# Designing an antibody against translation initiation factor 1b

A surface that mixes charged and hydrophobic side chains poses a double problem. A binder gains by burying the hydrophobic groups, but pays for each charge it strips of water without offering a partner. Our target, eukaryotic translation initiation factor 1b (isoform X2), has such a surface.

Target sequence: MSTIQNLQSFGTEDYIHIRIQQRNGRKTLTTVQGIADDYDKKKLVKAFKKKFACNGTVIEHPEYGEVIQLQGDQRKNICQFLLEVGIVKEEQLKVHGF

The binder is an antibody Fv with a heavy chain (HC) and a light chain (LC), each numbered sequentially rather than by an antibody scheme.

Starting design: VH: QVKLVESGGGVVQPGRSLRLSCEASGFTFSDFEMHWVRQAPGKGLEWVAVIRRDGSNKYYADSVKGRFTISRDNSKNTVFMQMDSLRAEDTAVYYCHRGKRYSPSRLDYWGQGTLVTVSS VL: DIQMTQSPSTLSASVGDRVTITCRASQSMFAPPAWYQQKAGKAPKLLIYKTSSLQSGVPSRFSGSGSETDFTLTISSLQPDDVATYYCQQIHLGRATFGQGTKVEIK

Modelled complex:
Amino acid sequence: MSTIQNLQSFGTEDYIHIRIQQRNGRKTLTTVQGIADDYDKKKLVKAFKKKFACNGTVIEHPEYGEVIQLQGDQRKNICQFLLEVGIVKEEQLKVHGF
Amino acid sequence: QVKLVESGGGVVQPGRSLRLSCEASGFTFSDFEMHWVRQAPGKGLEWVAVIRRDGSNKYYADSVKGRFTISRDNSKNTVFMQMDSLRAEDTAVYYCHRGKRYSPSRLDYWGQGTLVTVSS
Amino acid sequence: DIQMTQSPSTLSASVGDRVTITCRASQSMFAPPAWYQQKAGKAPKLLIYKTSSLQSGVPSRFSGSGSETDFTLTISSLQPDDVATYYCQQIHLGRATFGQGTKVEIK
Repeated sequence: MSTIQNLQSFGTEDYIHIRIQQRNGRKTLTTVQGIADDYDKKKLVKAFKKKFACNGTVIEHPEYGEVIQLQGDQRKNICQFLLEVGIVKEEQLKVHGF
Repeated sequence: QVKLVESGGGVVQPGRSLRLSCEASGFTFSDFEMHWVRQAPGKGLEWVAVIRRDGSNKYYADSVKGRFTISRDNSKNTVFMQMDSLRAEDTAVYYCHRGKRYSPSRLDYWGQGTLVTVSS
Repeated sequence: DIQMTQSPSTLSASVGDRVTITCRASQSMFAPPAWYQQKAGKAPKLLIYKTSSLQSGVPSRFSGSGSETDFTLTISSLQPDDVATYYCQQIHLGRATFGQGTKVEIK
């Protein structure tokens, strides 16, 4: 099975990962992982909730640290926001589940 | 104990080259980004360059882009800066420091610096 | 590009005075600044990160505050040991940007 050898050129610490989660017909959640600790993630979530009209929170993950979780499929909205405010460059984003 | 030691500074004429080194000890060097910051005499701090943990990504200040090259050898716990086409305005004390992606604004360990003087 | 402007450029005050240094970013940021102290002839020393978190070993007379584009470093009671140049620093696109510095002197 050809699996992941075409993706070997990058370490996960160099990317912000945006993922979608959907469970058994439940509402979609979007997670954002890897934003540097220097950024105020509570302030970011507040801005996301206001601009995207969604619920959201910061969760602590045992393996990944602080992860932002938003209600709905916010992948496009998050990418546009992070690029617009200058938190990331496009090459630093990895969007999963498209 | 974290320790960073810069070397390779000196007096050179404009247009010449120097290679700076920063030797690290007291931590797992390959887990950290490394930065160079400089300070011209009587002036403020100017960030110069950063290299990611594995050497894959490098970023430079506009003032040095195209002339300076940052590199690292994780087997020797050393970060380098090749400085080509030196100009008088490159005269400064050059500091290395370590950083992490998760806290890149928390520059908690600095070397003592190495002086580069570019003059006729 | 993000520019960091500190004020004042030089500050003279008496021992025991409360002093405030400001740092203004040219646009709103979600990365709160860090503050560094540099005494003459020495490497910079981290004082404050994430706006208000004191680095280990930093005296409690130092504090930081601010939001959006305006941030402050405060020394509640200036001491002779606080004579130094102070720099704010921000991160933008993985790059550090320093303010131009504020030199603090004793009258």

Every structure and binding outcome here is computed rather than measured. Each variant is made from, and compared with, the best design so far, called the parent.

## The first light-chain loop

We begin with LC Pro32 to Phe, in CDR-L1. The starting design has no reliable placement on the target, so the proline's contacts are unknown. Predicted binding is far stronger for this variant, which becomes the parent.

The phenylalanine lies against target Asp38, Tyr39 and Asp40, and its backbone hydrogen-bonds to that of Asp38. Proline restricts the backbone and lacks an amide hydrogen, so removing it may let the two loops pair.

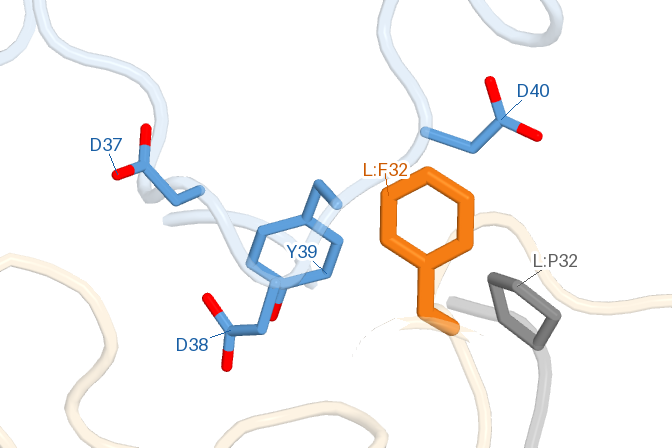
LC Pro32 to Phe beside target Asp37 through Asp40, with the old side chain gray, the new one orange and target residues blue. Each close-up shows one of several predicted models, with close polar atoms joined by dashes; the discussion ignores those that don't recur across predictions.

Next comes LC Phe30 to Ala. This phenylalanine contacts target Lys43, Leu44, Ala47, Phe81 and Val85, a largely hydrophobic helical patch, and pairs its backbone with target Asp40. In summary, the prediction is a neutral change, and the parent stays.

Alanine keeps the backbone bond and still reaches Lys43 and Leu44. The binder shifts, bringing LC Met29 against target Gly86 and Ile87, and HC Asn57 into a hydrogen bond with target Asp14. These gains may offset the lost ring.

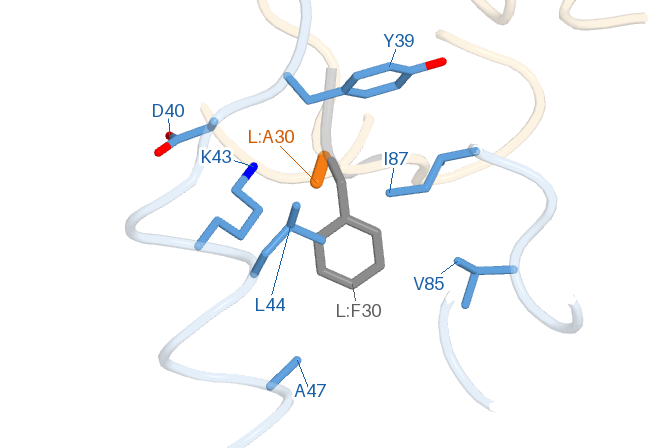
LC Phe30 to Ala, with target Asp40, Lys43, Leu44, Ala47 and Val85.

Now look at LC Phe30 to Leu, which replaces the same ring on the helical patch with a branched chain. The predicted call is reduced binding, so phenylalanine remains.

Leucine retains the backbone bond but, within the patch, touches only Leu44 and Val85. The binder moves, and LC Leu93 loses its backbone hydrogen bond to target Gly86. Since the smaller alanine is tolerated, shape and repositioning are likelier causes than lost bulk.

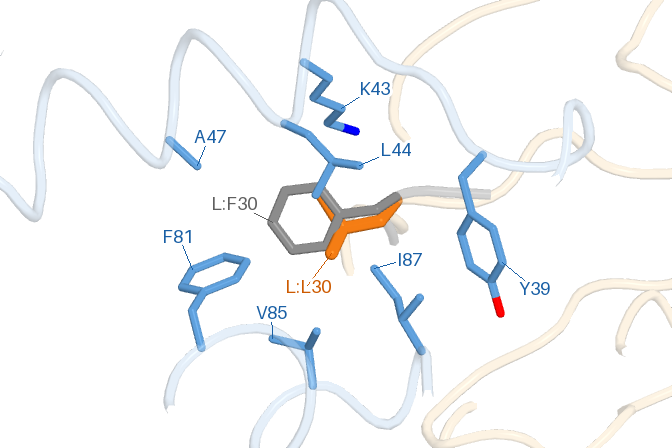
LC Phe30 to Leu, with target Lys43, Leu44, Ala47, Phe81 and Val85.

## The heavy-chain loops

Consider HC Ser103 to Ala, in CDR-H3, where serine only grazes target Asp37 and Asp38. Predicted affinity is neither raised nor lowered, and the parent is kept. Alanine makes no persistent contact, suggesting that the hydroxyl contributes little in this parent.

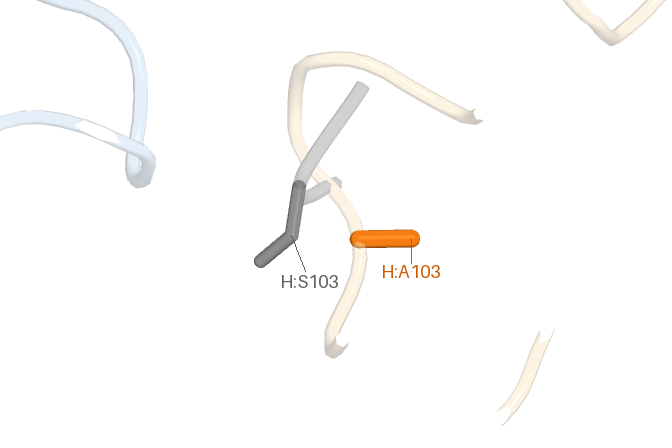
HC Ser103 to Ala, with the old binder laid onto the new pose and no target residue near enough to draw.

HC Arg52 to Leu removes a positive charge from CDR-H2, where the arginine just brushes target Gln92. Modelled binding seems level with the parent's, so arginine stays. Leucine rests against target Asp14, apparently trading one minor contact for another.

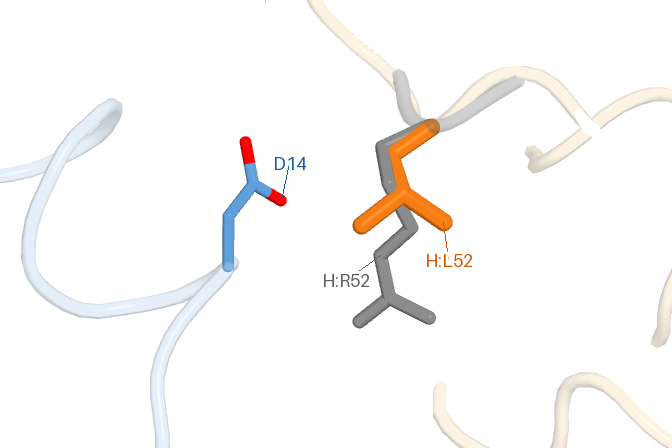
HC Arg52 to Leu beside target Asp14, with the old binder superimposed on the new pose.

HC Asp31 to Glu lengthens an acidic CDR-H1 side chain that has no lasting contact with the target. The computed result is a neutral change, which is not carried forward. Glutamate finds no partner either, which probably explains the indifference.

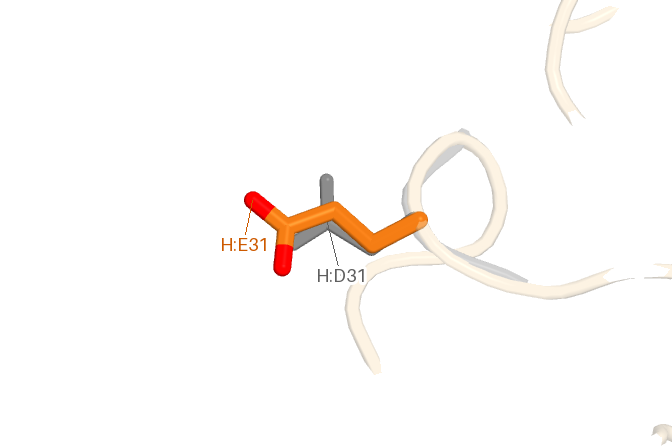
HC Asp31 to Glu, overlaid in the new pose, with no target residue close enough to show.

Turn to HC Tyr59 to Val, in CDR-H2, where tyrosine leans on target Lys89. The substitution is predicted to do essentially nothing to binding, and the parent stands. Valine has no stable hold on the target, so the lysine contact appears dispensable.

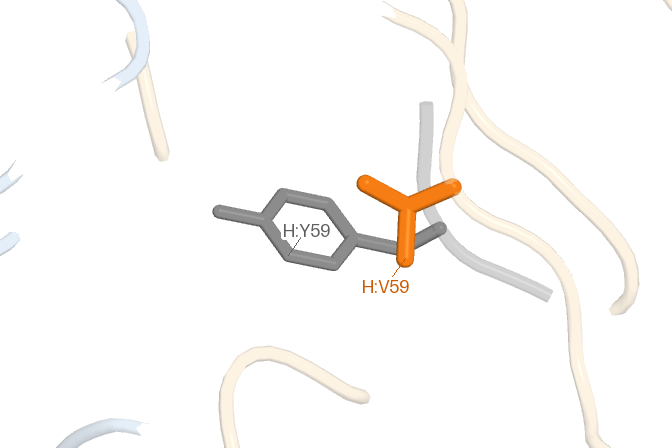
HC Tyr59 to Val, overlaid in the new pose, with no target residue within drawing range.

## Around target Asp38 and Lys89

Consider LC Phe32 to Met, which replaces the ring lying along target Asp38, Tyr39 and Asp40. Expected affinity is about the same as the parent's, and phenylalanine is retained.

Methionine keeps all three contacts and the backbone bond. Elsewhere, CDR-H3 gains packing on target Gly34 and Asp38, while the LC loses polar contacts with target Lys43. An aromatic ring thus seems unnecessary here, consistent with the earlier gain coming from replacing proline with a residue that can pair and pack.

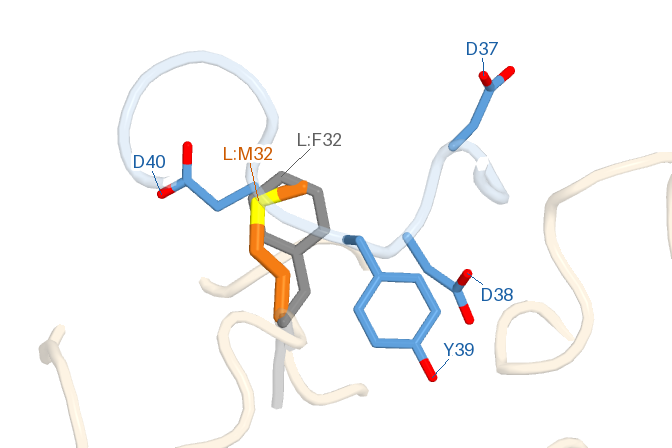
LC Phe32 to Met beside target Asp37, Asp38, Tyr39 and Asp40.

HC Tyr59 to Trp enlarges the ring that touches target Lys89. Predicted binding strength seems level with the parent's, so tyrosine stays. Tryptophan still meets Lys89, while the binder shifts and LC Leu93 loses its backbone bond to target Gly86. That bond also disappears with leucine at LC position 30, so its loss alone is unlikely to explain that setback.

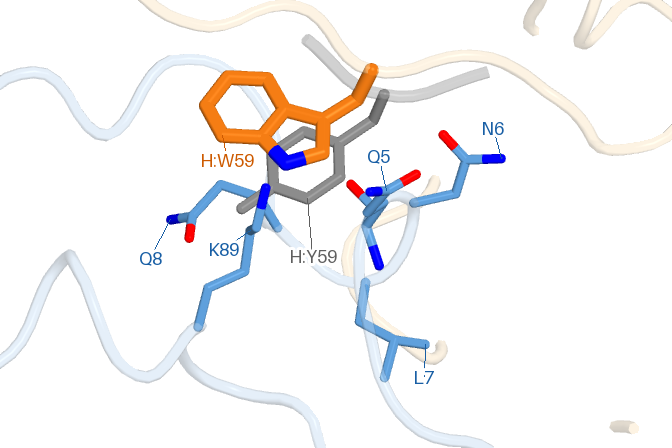
HC Tyr59 to Trp, overlaid in the new pose, with target Gln5 through Gln8 and Lys89.

HC Gly99 to Lys adds a long, positive side chain to CDR-H3, where glycine makes no sustained target contact. The predicted outcome is an improvement, and this variant becomes the parent.

Lysine forms a salt bridge with target Asp38, plausibly supplying a countercharge for a carboxylate that the binder already crowds. The pose also shifts: HC Asn57 hydrogen-bonds to target Asp14 and LC Met29 meets target Gly86, while HC Tyr59 leaves target Lys89. The benefit may therefore involve more than the bridge.

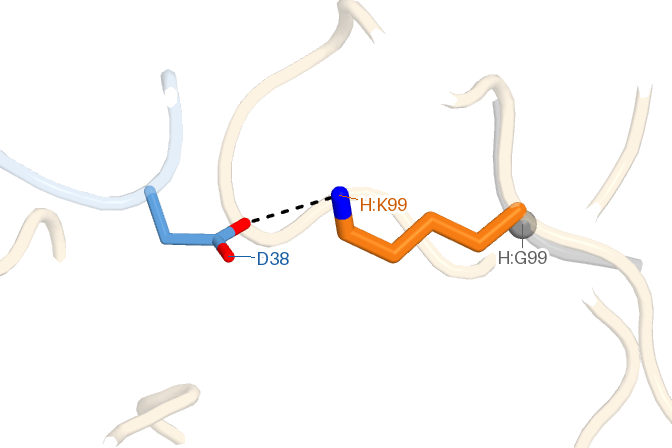
HC Gly99 to Lys beside target Asp38, with the old binder laid onto the new pose.

## The helical patch and target Asp14

Now look at LC Phe30 to Met, which puts a flexible chain in place of the ring on target Lys43, Leu44, Ala47, Phe81 and Val85. The predicted call is reduced binding, and the parent is unchanged.

Methionine keeps the backbone bond to target Asp40 but packs against only Lys43 and Leu44. As the binder shifts, hydrogen bonds from HC Arg101 to target Glu13 and from HC Ser105 to target Asp38 disappear. Alanine makes the same local contacts without penalty in the earlier parent, so those contacts alone do not explain the result.

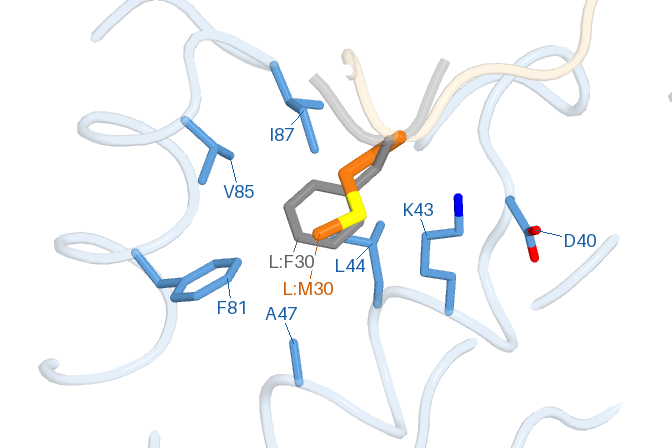
LC Phe30 to Met, with target Lys43, Leu44, Ala47, Phe81 and Val85.

Consider HC Arg52 to Gln. In the present parent, this arginine forms a salt bridge with target Asp14. Modelled affinity is lowered, so arginine is kept.

Glutamine scarcely reaches Asp14. The binder moves and HC Arg53 bridges to that aspartate instead, but HC Asn57 and HC Arg101 lose hydrogen bonds to the target. The tolerated leucine belongs to a parent in which Arg52 has no salt bridge, so the charge probably matters once the pose gives it a partner.

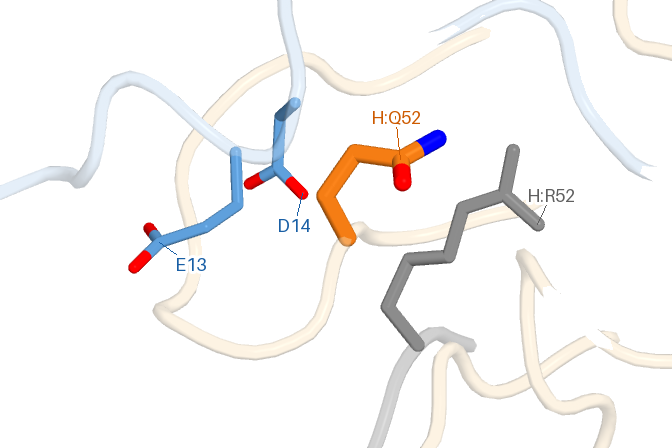
HC Arg52 to Gln beside target Glu13 and Asp14.

## The light chain at target Asp38 and Tyr39

LC Ile91 to Phe changes a CDR-L3 residue that sits against target Asp38. Predicted binding strength seems higher, and this variant becomes the parent.

Phenylalanine touches the same aspartate, and the new contacts arise in CDR-H3. HC Arg101 and Tyr102 hydrogen-bond to the backbone of target Gly34, and Arg101 pairs its backbone with target Asp37, although HC Ser105 loses a backbone bond to Asp38. A close approach of like charges, HC Asp54 and target Glu13, also disappears. The ring may act indirectly, by seating the heavy-chain loops more favorably.

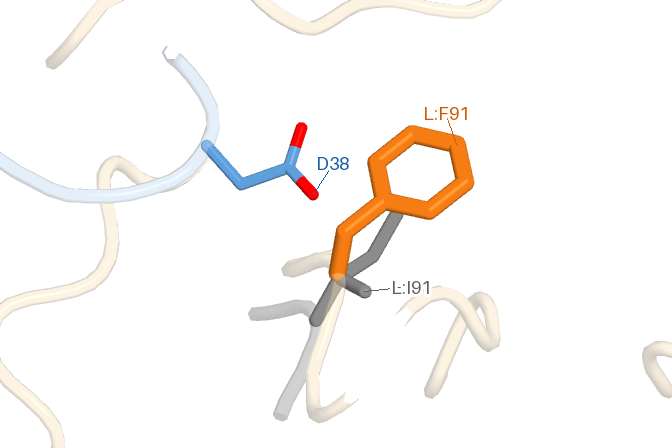
LC Ile91 to Phe beside target Asp38.

LC Phe91 to Tyr adds a hydroxyl to that ring against target Asp38. In summary, the prediction is a setback, and phenylalanine stays. Tyrosine still contacts Asp38, and HC Arg52 gains packing on target Glu13, so the contacts reveal no cause. One possibility is that the hydroxyl loses water without finding a partner.

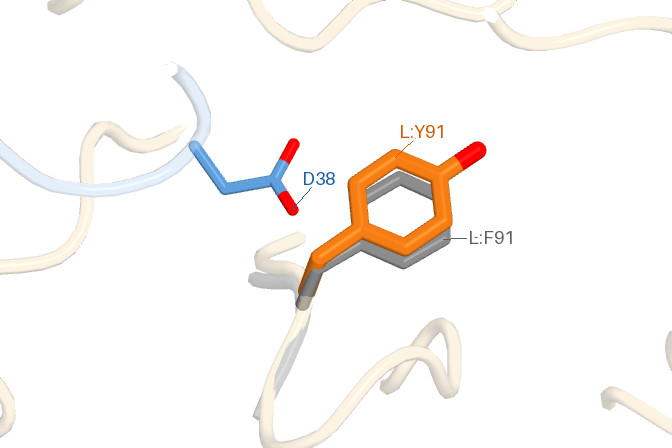
LC Phe91 to Tyr beside target Asp38.

Look next at LC Ala31 to Ser, in CDR-L1, where alanine nestles against target Tyr39. The substitution is predicted to reduce binding and is not kept. Serine touches the same tyrosine, leaving the loss unexplained by contacts, though a polar hydroxyl may suit this spot less well than a plain methyl group.

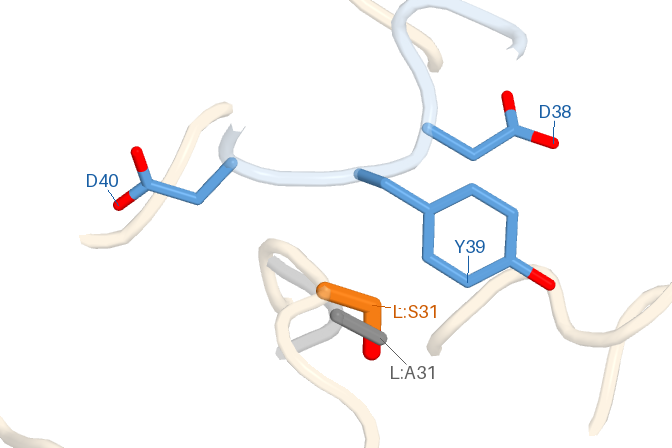
LC Ala31 to Ser beside target Asp38, Tyr39 and Asp40.

## The whole interface

The best design carries LC Pro32 to Phe, HC Gly99 to Lys and LC Ile91 to Phe. It is predicted to bind far better than the start, with a confidently modelled interface.

Final design: VH: QVKLVESGGGVVQPGRSLRLSCEASGFTFSDFEMHWVRQAPGKGLEWVAVIRRDGSNKYYADSVKGRFTISRDNSKNTVFMQMDSLRAEDTAVYYCHRKKRYSPSRLDYWGQGTLVTVSS VL: DIQMTQSPSTLSASVGDRVTITCRASQSMFAFPAWYQQKAGKAPKLLIYKTSSLQSGVPSRFSGSGSETDFTLTISSLQPDDVATYYCQQFHLGRATFGQGTKVEIK

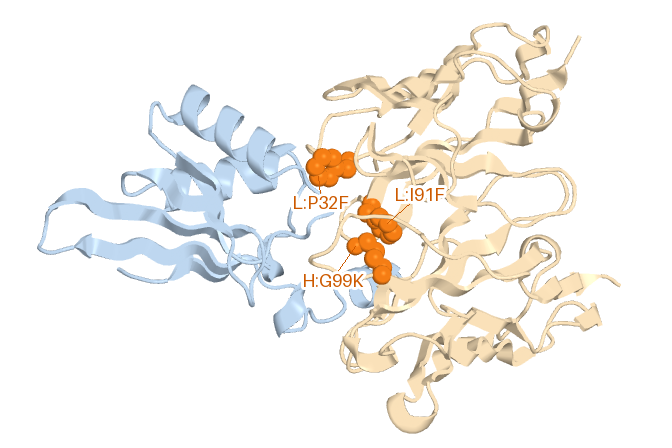
The final complex, with the target pale blue, the binder pale orange and side chains that differ from the start as orange spheres.

The predictions favor a CDR-L1 whose backbone pairs with target Asp38 and Asp40. LC position 32 accepts phenylalanine or methionine, position 31 prefers alanine to serine, and position 30 covers the helical patch with phenylalanine, though alanine is tolerated in an earlier parent. In CDR-L3, position 91 does best with phenylalanine.

On the heavy chain, they favor positive side chains facing the target's acids: HC Lys99 at Asp38 and HC Arg52 at Asp14. HC Arg53 and Arg101 add modelled bridges to target Glu13 and Asp14, respectively, though neither is tested by substitution. HC positions 31, 59 and 103 tolerate the changes tried in an earlier parent.

The predictions argue against proline at LC position 32, leucine or methionine at LC position 30, added hydroxyls at LC positions 31 and 91, and removing the charge of HC Arg52 once it has an acidic partner.